# Mutational analysis of a minibinder against a hydrogenase maturation protease

The target is a hydrogenase maturation protease from *Litorivivens*.

Target sequence: MKTAIIGCGNANRSDDGVGSYVVNALHHALKDEANVECHDTGTNGMEVMFKARGCDRLIVIDACTPTGRPGALYRVPGEELACLPDPGLNLHGFRWQNALYAGQKIYREHFPRFVDVYLIEALQLQLGLSLSDPVRQTADHLIQQLLTELAAKEGIHA

Starting minibinder: QDFDFDDEDSEPGFVYKFLLFFLEERRKRGYLEQFKKSMEEYIKNMPEEKRELYEEAFEEALKRLQ

Backbone model:
Amino acid sequence: MKTAIIGCGNANRSDDGVGSYVVNALHHALKDEANVECHDTGTNGMEVMFKARGCDRLIVIDACTPTGRPGALYRVPGEELACLPDPGLNLHGFRWQNALYAGQKIYREHFPRFVDVYLIEALQLQLGLSLSDPVRQTADHLIQQLLTELAAKEGIHA
Amino acid sequence: QDFDFDDEDSEPGFVYKFLLFFLEERRKRGYLEQFKKSMEEYIKNMPEEKRELYEEAFEEALKRLQ
């Protein structure tokens, strides 16, 4: 089983760098696993599907916009992923949602069979290289959660 | 820099196919010109090392759109 783990977002915009933070930690921890590839695609949503091409499992990590619960972790439900809405003309954050929408239609039966999208709610999005405390705490928990799940599912013993 | 847009396993070929998909979908819906402007702005704001690839892929996809 080939797994792609992709971090999205702008690492120069404080909590919008959380995808980069998580994926870089996972890359380090999983560097000896031939069936797992970790990629930081930044703000380029089209690169998400390019890096994920041919994988069986796709894991996407990104920030989401503040709604008053900074550091909240959301896992996008599979039924929502199966019915992604057409993004229309919205290219401002052309990220995981637009990438998966197009990828599903372009790849059809070759689209990854298992997809998980994790979103961490941002506190701050101004220019900066640091994660806020609540976002970083959630990112650290997600890193450990994913390492545990990958060890159980893929037979990986970290 | 010669990009091979026919090689779907390469980044240039993939980007071209992805852009052509969106251009065709937006033309069908009557949003082609608006989408072109949005995509030009999106590409202009990309990191410099990626910009040439996406600009040329976009131009090639526009030629194919008819």

All structures and effects described here are computational predictions, and binding has not been measured.

## 1. F18L and R26Y

Together, F18L and R26Y in binder helix 1 have a neutral predicted effect, so the starting design remains the reference, the best so far. Leu18 keeps the phenylalanine's contacts with target Met46 and Met49 but loses Phe94, Ala102 and Ile106. Tyr26 trades a salt bridge to target Asp86 for packing against Leu84 and Pro87 and a hydrogen bond to the Pro85 backbone.

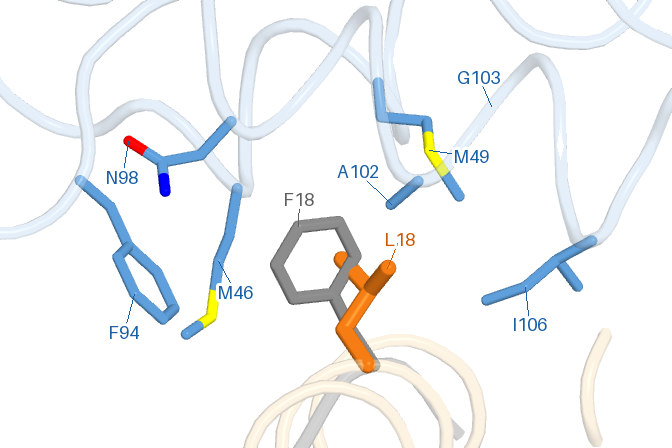
F18L near target Met46, Met49, Phe94 and Ile106, with the old side chain gray, the new one orange and target residues blue. Here and below, any dashes link polar atoms that lie close in one sampled model; a bond that most other predictions lack is treated as absent in the text.

## 2. D9T

D9T, in the loop before binder helix 1, leaves predicted affinity essentially unchanged. The backbone of Asp9 hydrogen-bonds to target Arg53, whereas Thr9 only grazes Arg53 and Phe50. That bond appears dispensable.

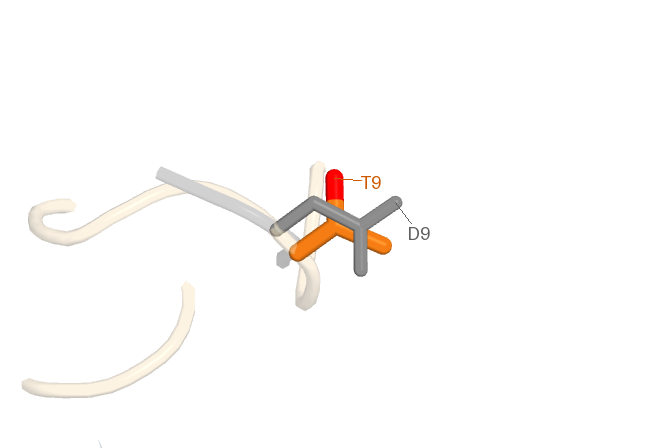
D9T, with no target residue near enough to be drawn.

## 3. S38M

With S38M in binder helix 2, the design scores level with the reference. The longer side chain rests on target Leu89 instead of Leu91, while binder Met39 leaves target Met46 and Leu91 for Phe94. These hydrophobic contacts may be of similar value.

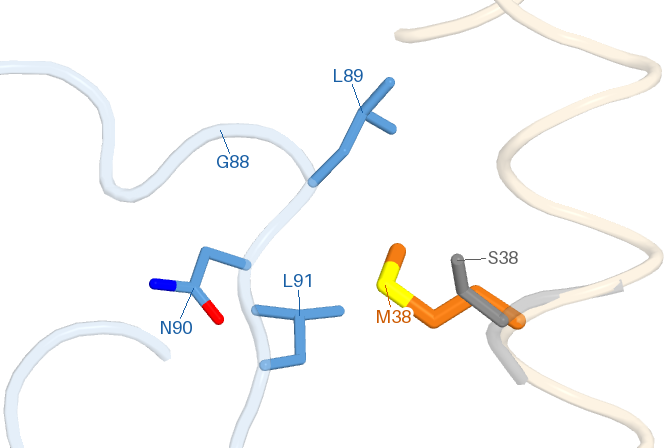
S38M beside target Gly88, Leu89, Asn90 and Leu91.

## 4. S10Y and M46K

The binder loop mutations S10Y and M46K have a strongly negative predicted effect. In the reference, binder Ser10 only brushes target Phe50, and binder Met46 target Asn44. The mutant cannot be placed reliably on the target, so contacts do not reveal whether added bulk or added charge is responsible.

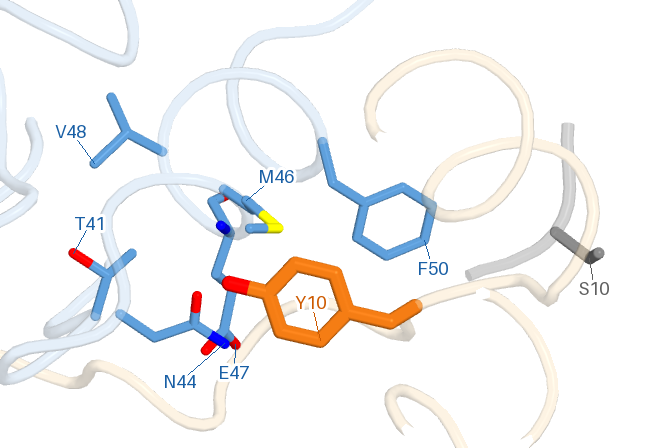
S10Y laid onto the reference pose, near target Asn44, Met46, Glu47 and Phe50.

## 5. S38N

S38N makes no appreciable difference to predicted affinity. Binder Ser38 lies against target Leu91, while Asn38 finds no lasting partner. Together with S38M, this suggests that little depends on this helix 2 position.

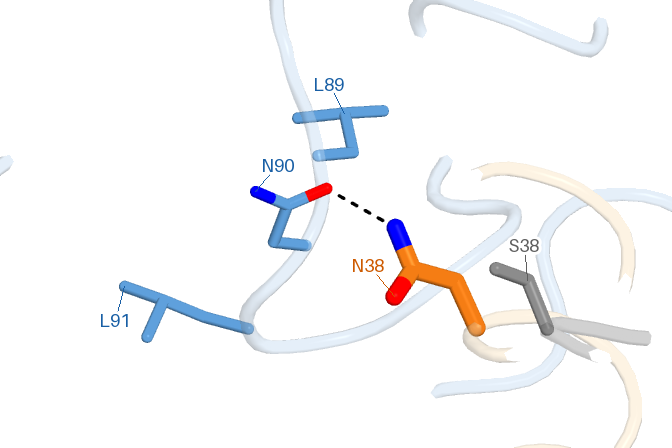
S38N near target Leu89, Asn90 and Leu91.

## 6. F14E and K50T

Combining F14E in binder helix 1 with K50T in helix 3 has a neutral predicted effect. Glu14 loses the ring's contact with target Met49 but stays against Phe50 and Tyr107, adding a salt bridge to Arg53 and a hydrogen bond to Tyr107. These polar bonds may compensate for lost packing. Thr50 gives up a marginal contact with target Glu47.

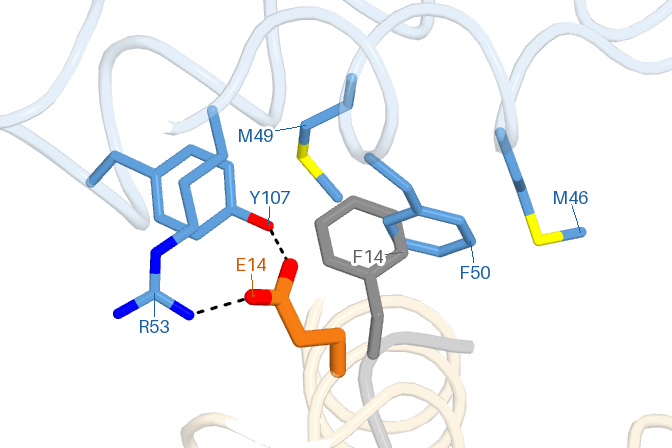
F14E among target Met49, Phe50, Arg53 and Tyr107.

## 7. F21Y and R26K

The design carrying F21Y and R26K, both in helix 1, scores on a par with the reference. Tyr21 retains target Lys105 and Ile106 but loses Tyr101 and Ala102. Lys26 preserves the positive charge, reproducing arginine's salt bridge to target Asp86 and its hydrogen bond to the Gly88 backbone.

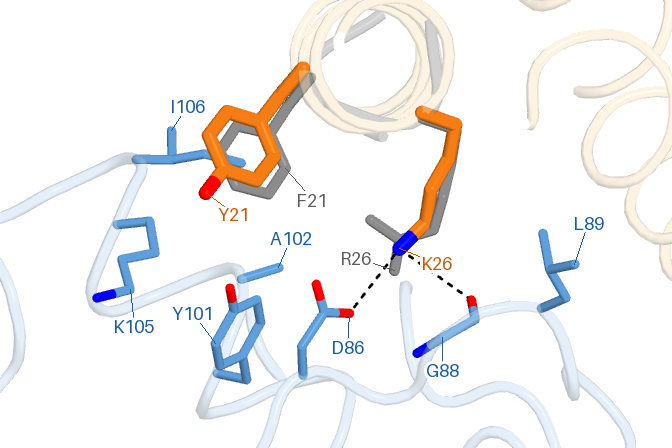
F21Y and R26K with target Asp86, Gly88, Tyr101, Lys105 and Ile106.

## 8. R26Y

With R26Y alone, predicted affinity increases greatly, and this design becomes the reference. Binder Arg26 and Arg29 both lose their salt bridges to target Asp86. Instead, the tyrosine packs against Leu84, Pro85 and Pro87 of the target loop and hydrogen-bonds to the Pro85 backbone, while binder Phe22 and Arg29 also reach Leu84.

This proline-rich surface seems to suit a ring with a polar tip better than a flexible cation. Since design 1 also contains R26Y, F18L apparently cancels the benefit there.

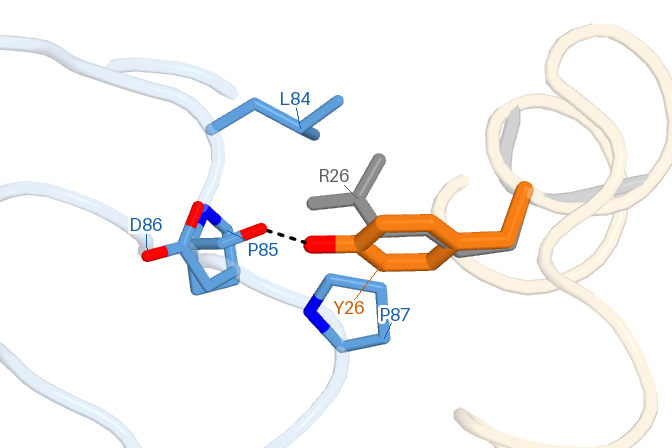
R26Y against target Leu84, Pro85, Asp86 and Pro87, with the old binder laid onto the new pose.

## 9. S10T and E11D

S10T and E11D, where binder helix 1 begins, put the design far below the reference. Beforehand, Glu11 packs against target Phe50 and Ser10 skims it. Although both mutations are conservative, no dependable binding arrangement emerges, leaving the loss unexplained by contacts.

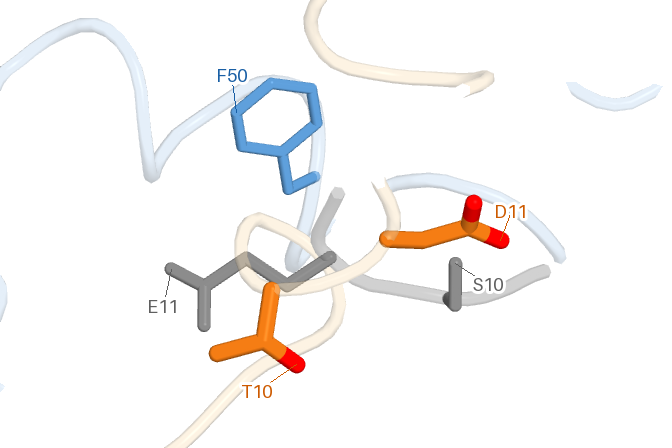
E11D and S10T beside target Phe50.

## 10. K17G and Q34E

For K17G in binder helix 1 and Q34E in helix 2, the predicted effect is negative. Glycine nearly abolishes the lysine's packing against target Ile106, while Glu34 keeps target Pro87 and adds Gly88. Lost packing and glycine's low helix propensity are plausible causes, but neither mutation is tested alone.

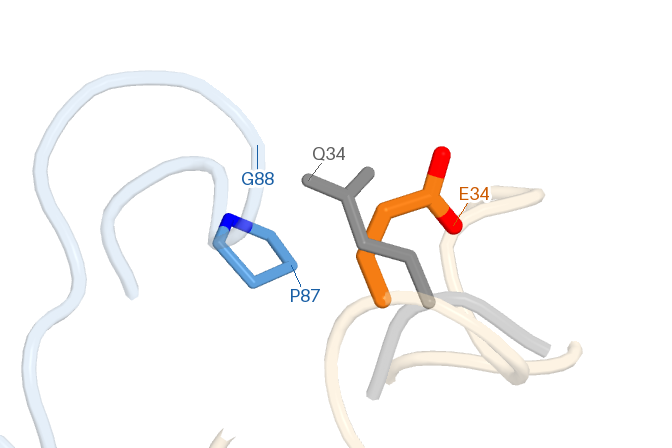
Q34E next to target Pro87 and Gly88.

## 11. F22Y and Y42F

F22Y in binder helix 1 and Y42F in helix 2 increase predicted affinity, and both join R26Y in the reference. Tyr22 keeps target Leu84, Phe94, Asn98 and Ala102, exchanges Pro85 for Met46, and hydrogen-bonds to the backbones of Asn98 and Ala99. Phe42, lacking a hydroxyl, replaces a hydrogen bond to target Asn44 with packing and stays on Gly93 and Phe94. The new backbone bonds may help, although the mutations' contributions cannot be separated.

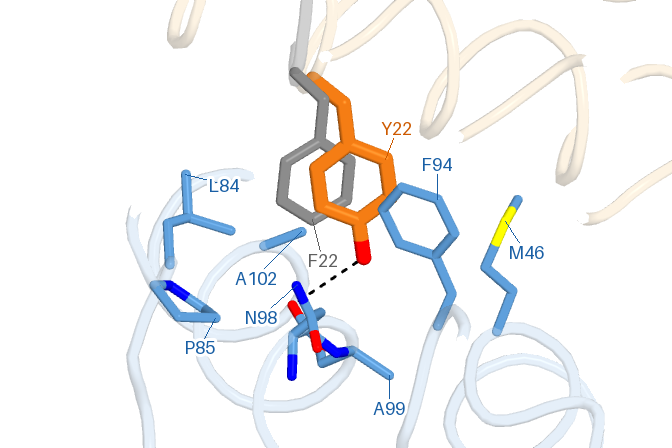
F22Y among target Met46, Leu84, Phe94, Asn98 and Ala99.

## 12. Y26L and M46T

When Y26L is paired with the binder loop mutation M46T, predicted affinity decreases sharply. Leu26 loses the tyrosine's hold on target Leu84, Pro85 and Pro87 and hardly reaches Gly88 and Leu91. Binder Thr46 gives up only a faint contact with target Asn44, making the missing ring and hydroxyl the likelier, though unproven, cause.

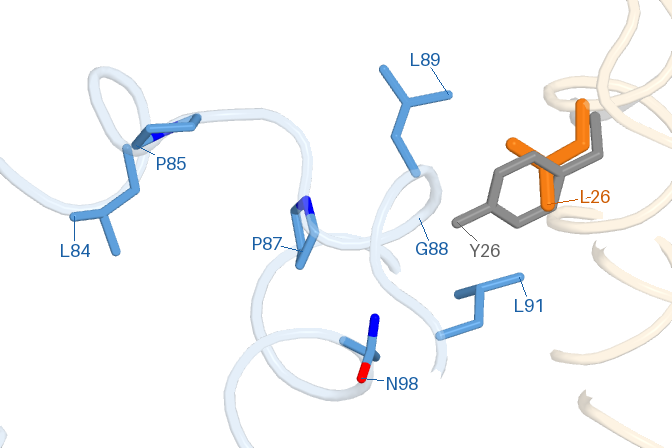
Y26L with target Leu84, Pro85, Pro87, Gly88 and Leu91.

## 13. F18I

The single helix 1 mutant F18I scores far below the reference. Binder Phe18 lies against target Met49, Ala102, Gly103, Ile106 and Tyr107; isoleucine keeps only Ala102 and turns to Met46 and Phe94. Binder Tyr22 also loses its bond to target Ala99. As with F18L, a branched aliphatic side chain seems a poor fit between these target helices.

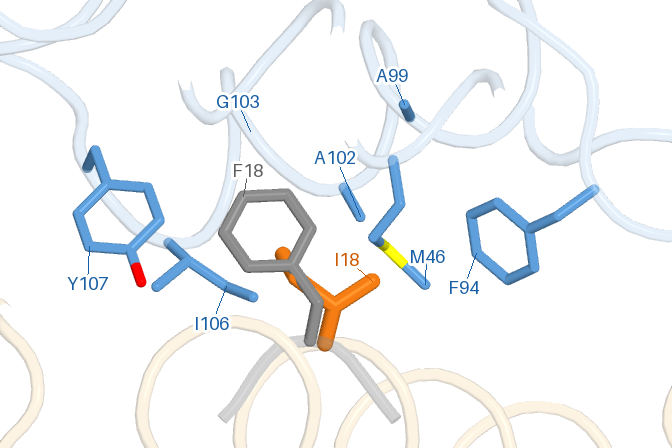
F18I among target Met46, Phe94, Ala102, Ile106 and Tyr107.

## 14. S10N and M46N

Introducing S10N and M46N into the binder's loops has a negative predicted effect. Asn10, like serine, scarcely meets target Phe50, while Asn46 turns a slight contact with target Asn44 into a hydrogen bond. Target Met46 loses binder Tyr22 but gains Val15 and Phe42. These contacts offer no clear explanation for the decrease.

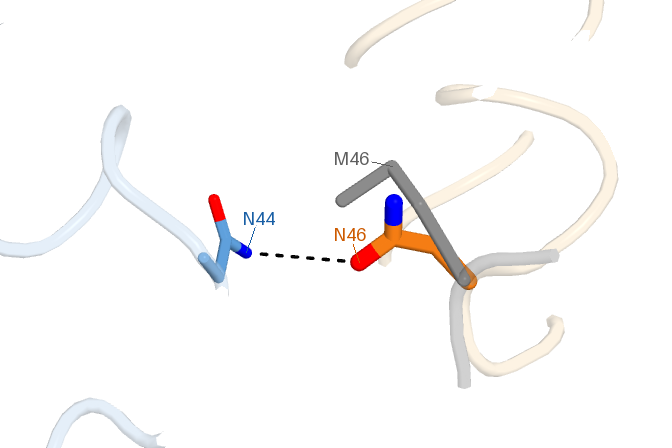
Binder mutation M46N beside target Asn44.

## 15. F18I and Y22N

With F18I and Y22N in helix 1, predicted affinity decreases steeply. Ile18 again loses target Met49, Gly103 and Ile106. Asn22 hydrogen-bonds to target Asn98 but lacks the tyrosine's packing against Met46, Leu84, Phe94 and Ala102. Because F18I is already very costly alone, the share due to Y22N is uncertain.

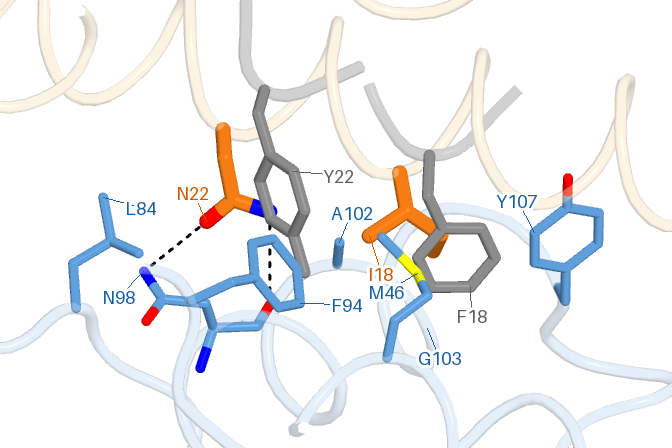
F18I and Y22N with target Met46, Phe94, Asn98, Ala102 and Tyr107.

## 16. L19V and Y22L

The helix 1 pair L19V and Y22L scores below the reference. Val19 still touches target Met46, while Leu22 keeps only target Phe94 and Ala102 and cannot form the hydroxyl's hydrogen bonds. New bonds from binder Glu25 to target Tyr101 and from binder Tyr26 to target Asn98 apparently do not compensate. Valine's weaker preference for helices may also contribute.

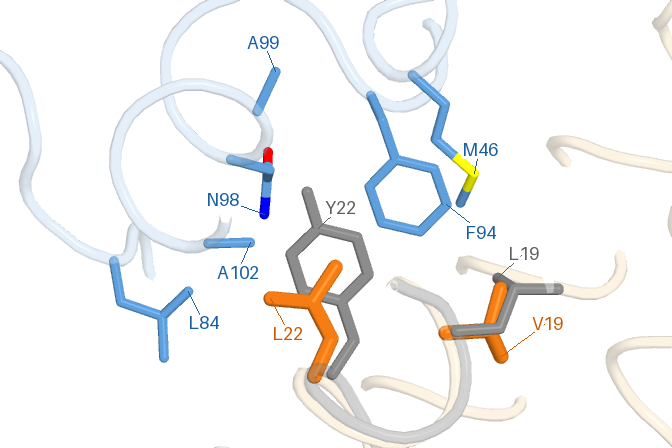
Y22L and L19V near target Met46, Phe94, Asn98 and Ala102.

## 17. L19V and R29D

The predicted effect of L19V with R29D, also in helix 1, is negative. Val19 retains target Met46, but the short Asp29 loses arginine's hydrogen bond to target Tyr101 and most of its contact with Leu84. Either that loss or the valine shared with design 16 could be responsible.

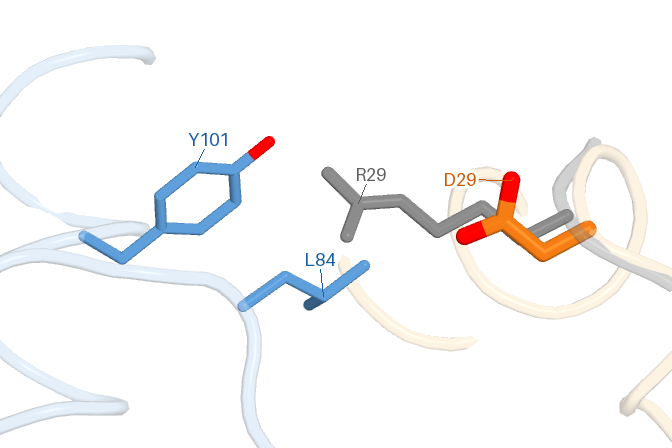
R29D near target Leu84 and Tyr101.

## 18. Y22I and Y26H

Replacing two helix 1 tyrosines through Y22I and Y26H greatly decreases predicted affinity. Ile22 retains only target Phe94, and His26 leaves target Leu84, Pro85 and Pro87 for Leu89. The salt bridge from binder Arg29 to target Asp86 returns, but seems a poor substitute for the lost packing and backbone hydrogen bonds.

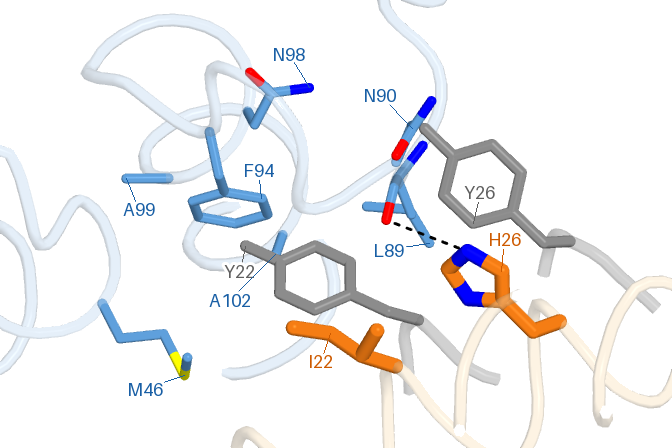
Y22I and Y26H with target Met46, Leu89, Phe94 and Asn98.

## 19. F18Q and Y22L

The helix 1 pair F18Q and Y22L scores above the reference and replaces it. Gln18 gives up the phenylalanine's broad packing to lie against target Met46 and hydrogen-bond to its backbone. Leu22 loses the tyrosine's hydrogen bonds but keeps target Met46, Asn98 and Ala102.

Binder Glu25 and Tyr26 bond to target Tyr101 and Asn98, respectively, as in design 16, so those bonds alone cannot explain the gain. Glutamine may supply a polar anchor that leucine and isoleucine cannot, although F18Q is never tested alone.

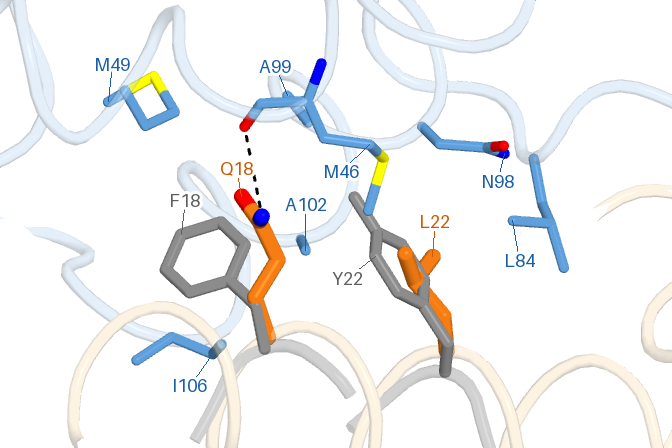
Y22L and F18Q among target Met46, Met49, Asn98 and Ala102.

## The final design and what the predictions favor

Design 19 is the best overall. It carries F18Q, F22L, R26Y and Y42F relative to the start, scores far above it, and has a confidently predicted interface.

Final sequence: QDFDFDDEDSEPGFVYKQLLFLLEEYRKRGYLEQFKKSMEEFIKNMPEEKRELYEEAFEEALKRLQ

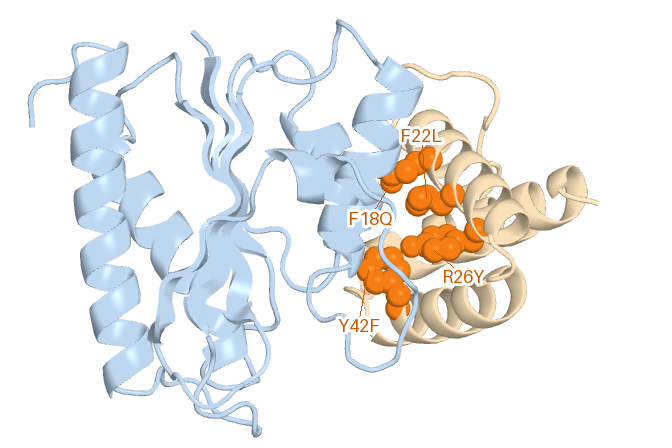
The final complex, with the target pale blue, the binder pale orange and side chains that differ from the start as orange spheres.

The predictions favor an interface carried mainly by binder helix 1. The clearest preference is for tyrosine at position 26, packed against the target's Leu84–Pro87 loop and hydrogen-bonded to its backbone. Binder positions 18 and 22 are best chosen together: Phe18 with Tyr22 offers broad aromatic packing, yet Gln18 with Leu22, a backbone-bonding amide beside a compact hydrophobic residue, scores higher.

Around these positions, binder Phe14 covers target Met49, Phe50 and Tyr107, binder Lys17 and Phe21 meet target Ile106, and binder Phe42 and Tyr54 rest on target Asn44 and Met46. In the starting design, binder positions 9 and 38 tolerate change, as do 14 and 21 within the pairs tested.

The predictions disfavor leucine or isoleucine at binder position 18. On the weaker evidence of paired mutations, they also argue against replacing Tyr26, shortening Lys17, Leu19 or Arg29, or altering the binder's Ser10, Glu11 and Met46, however peripheral these appear.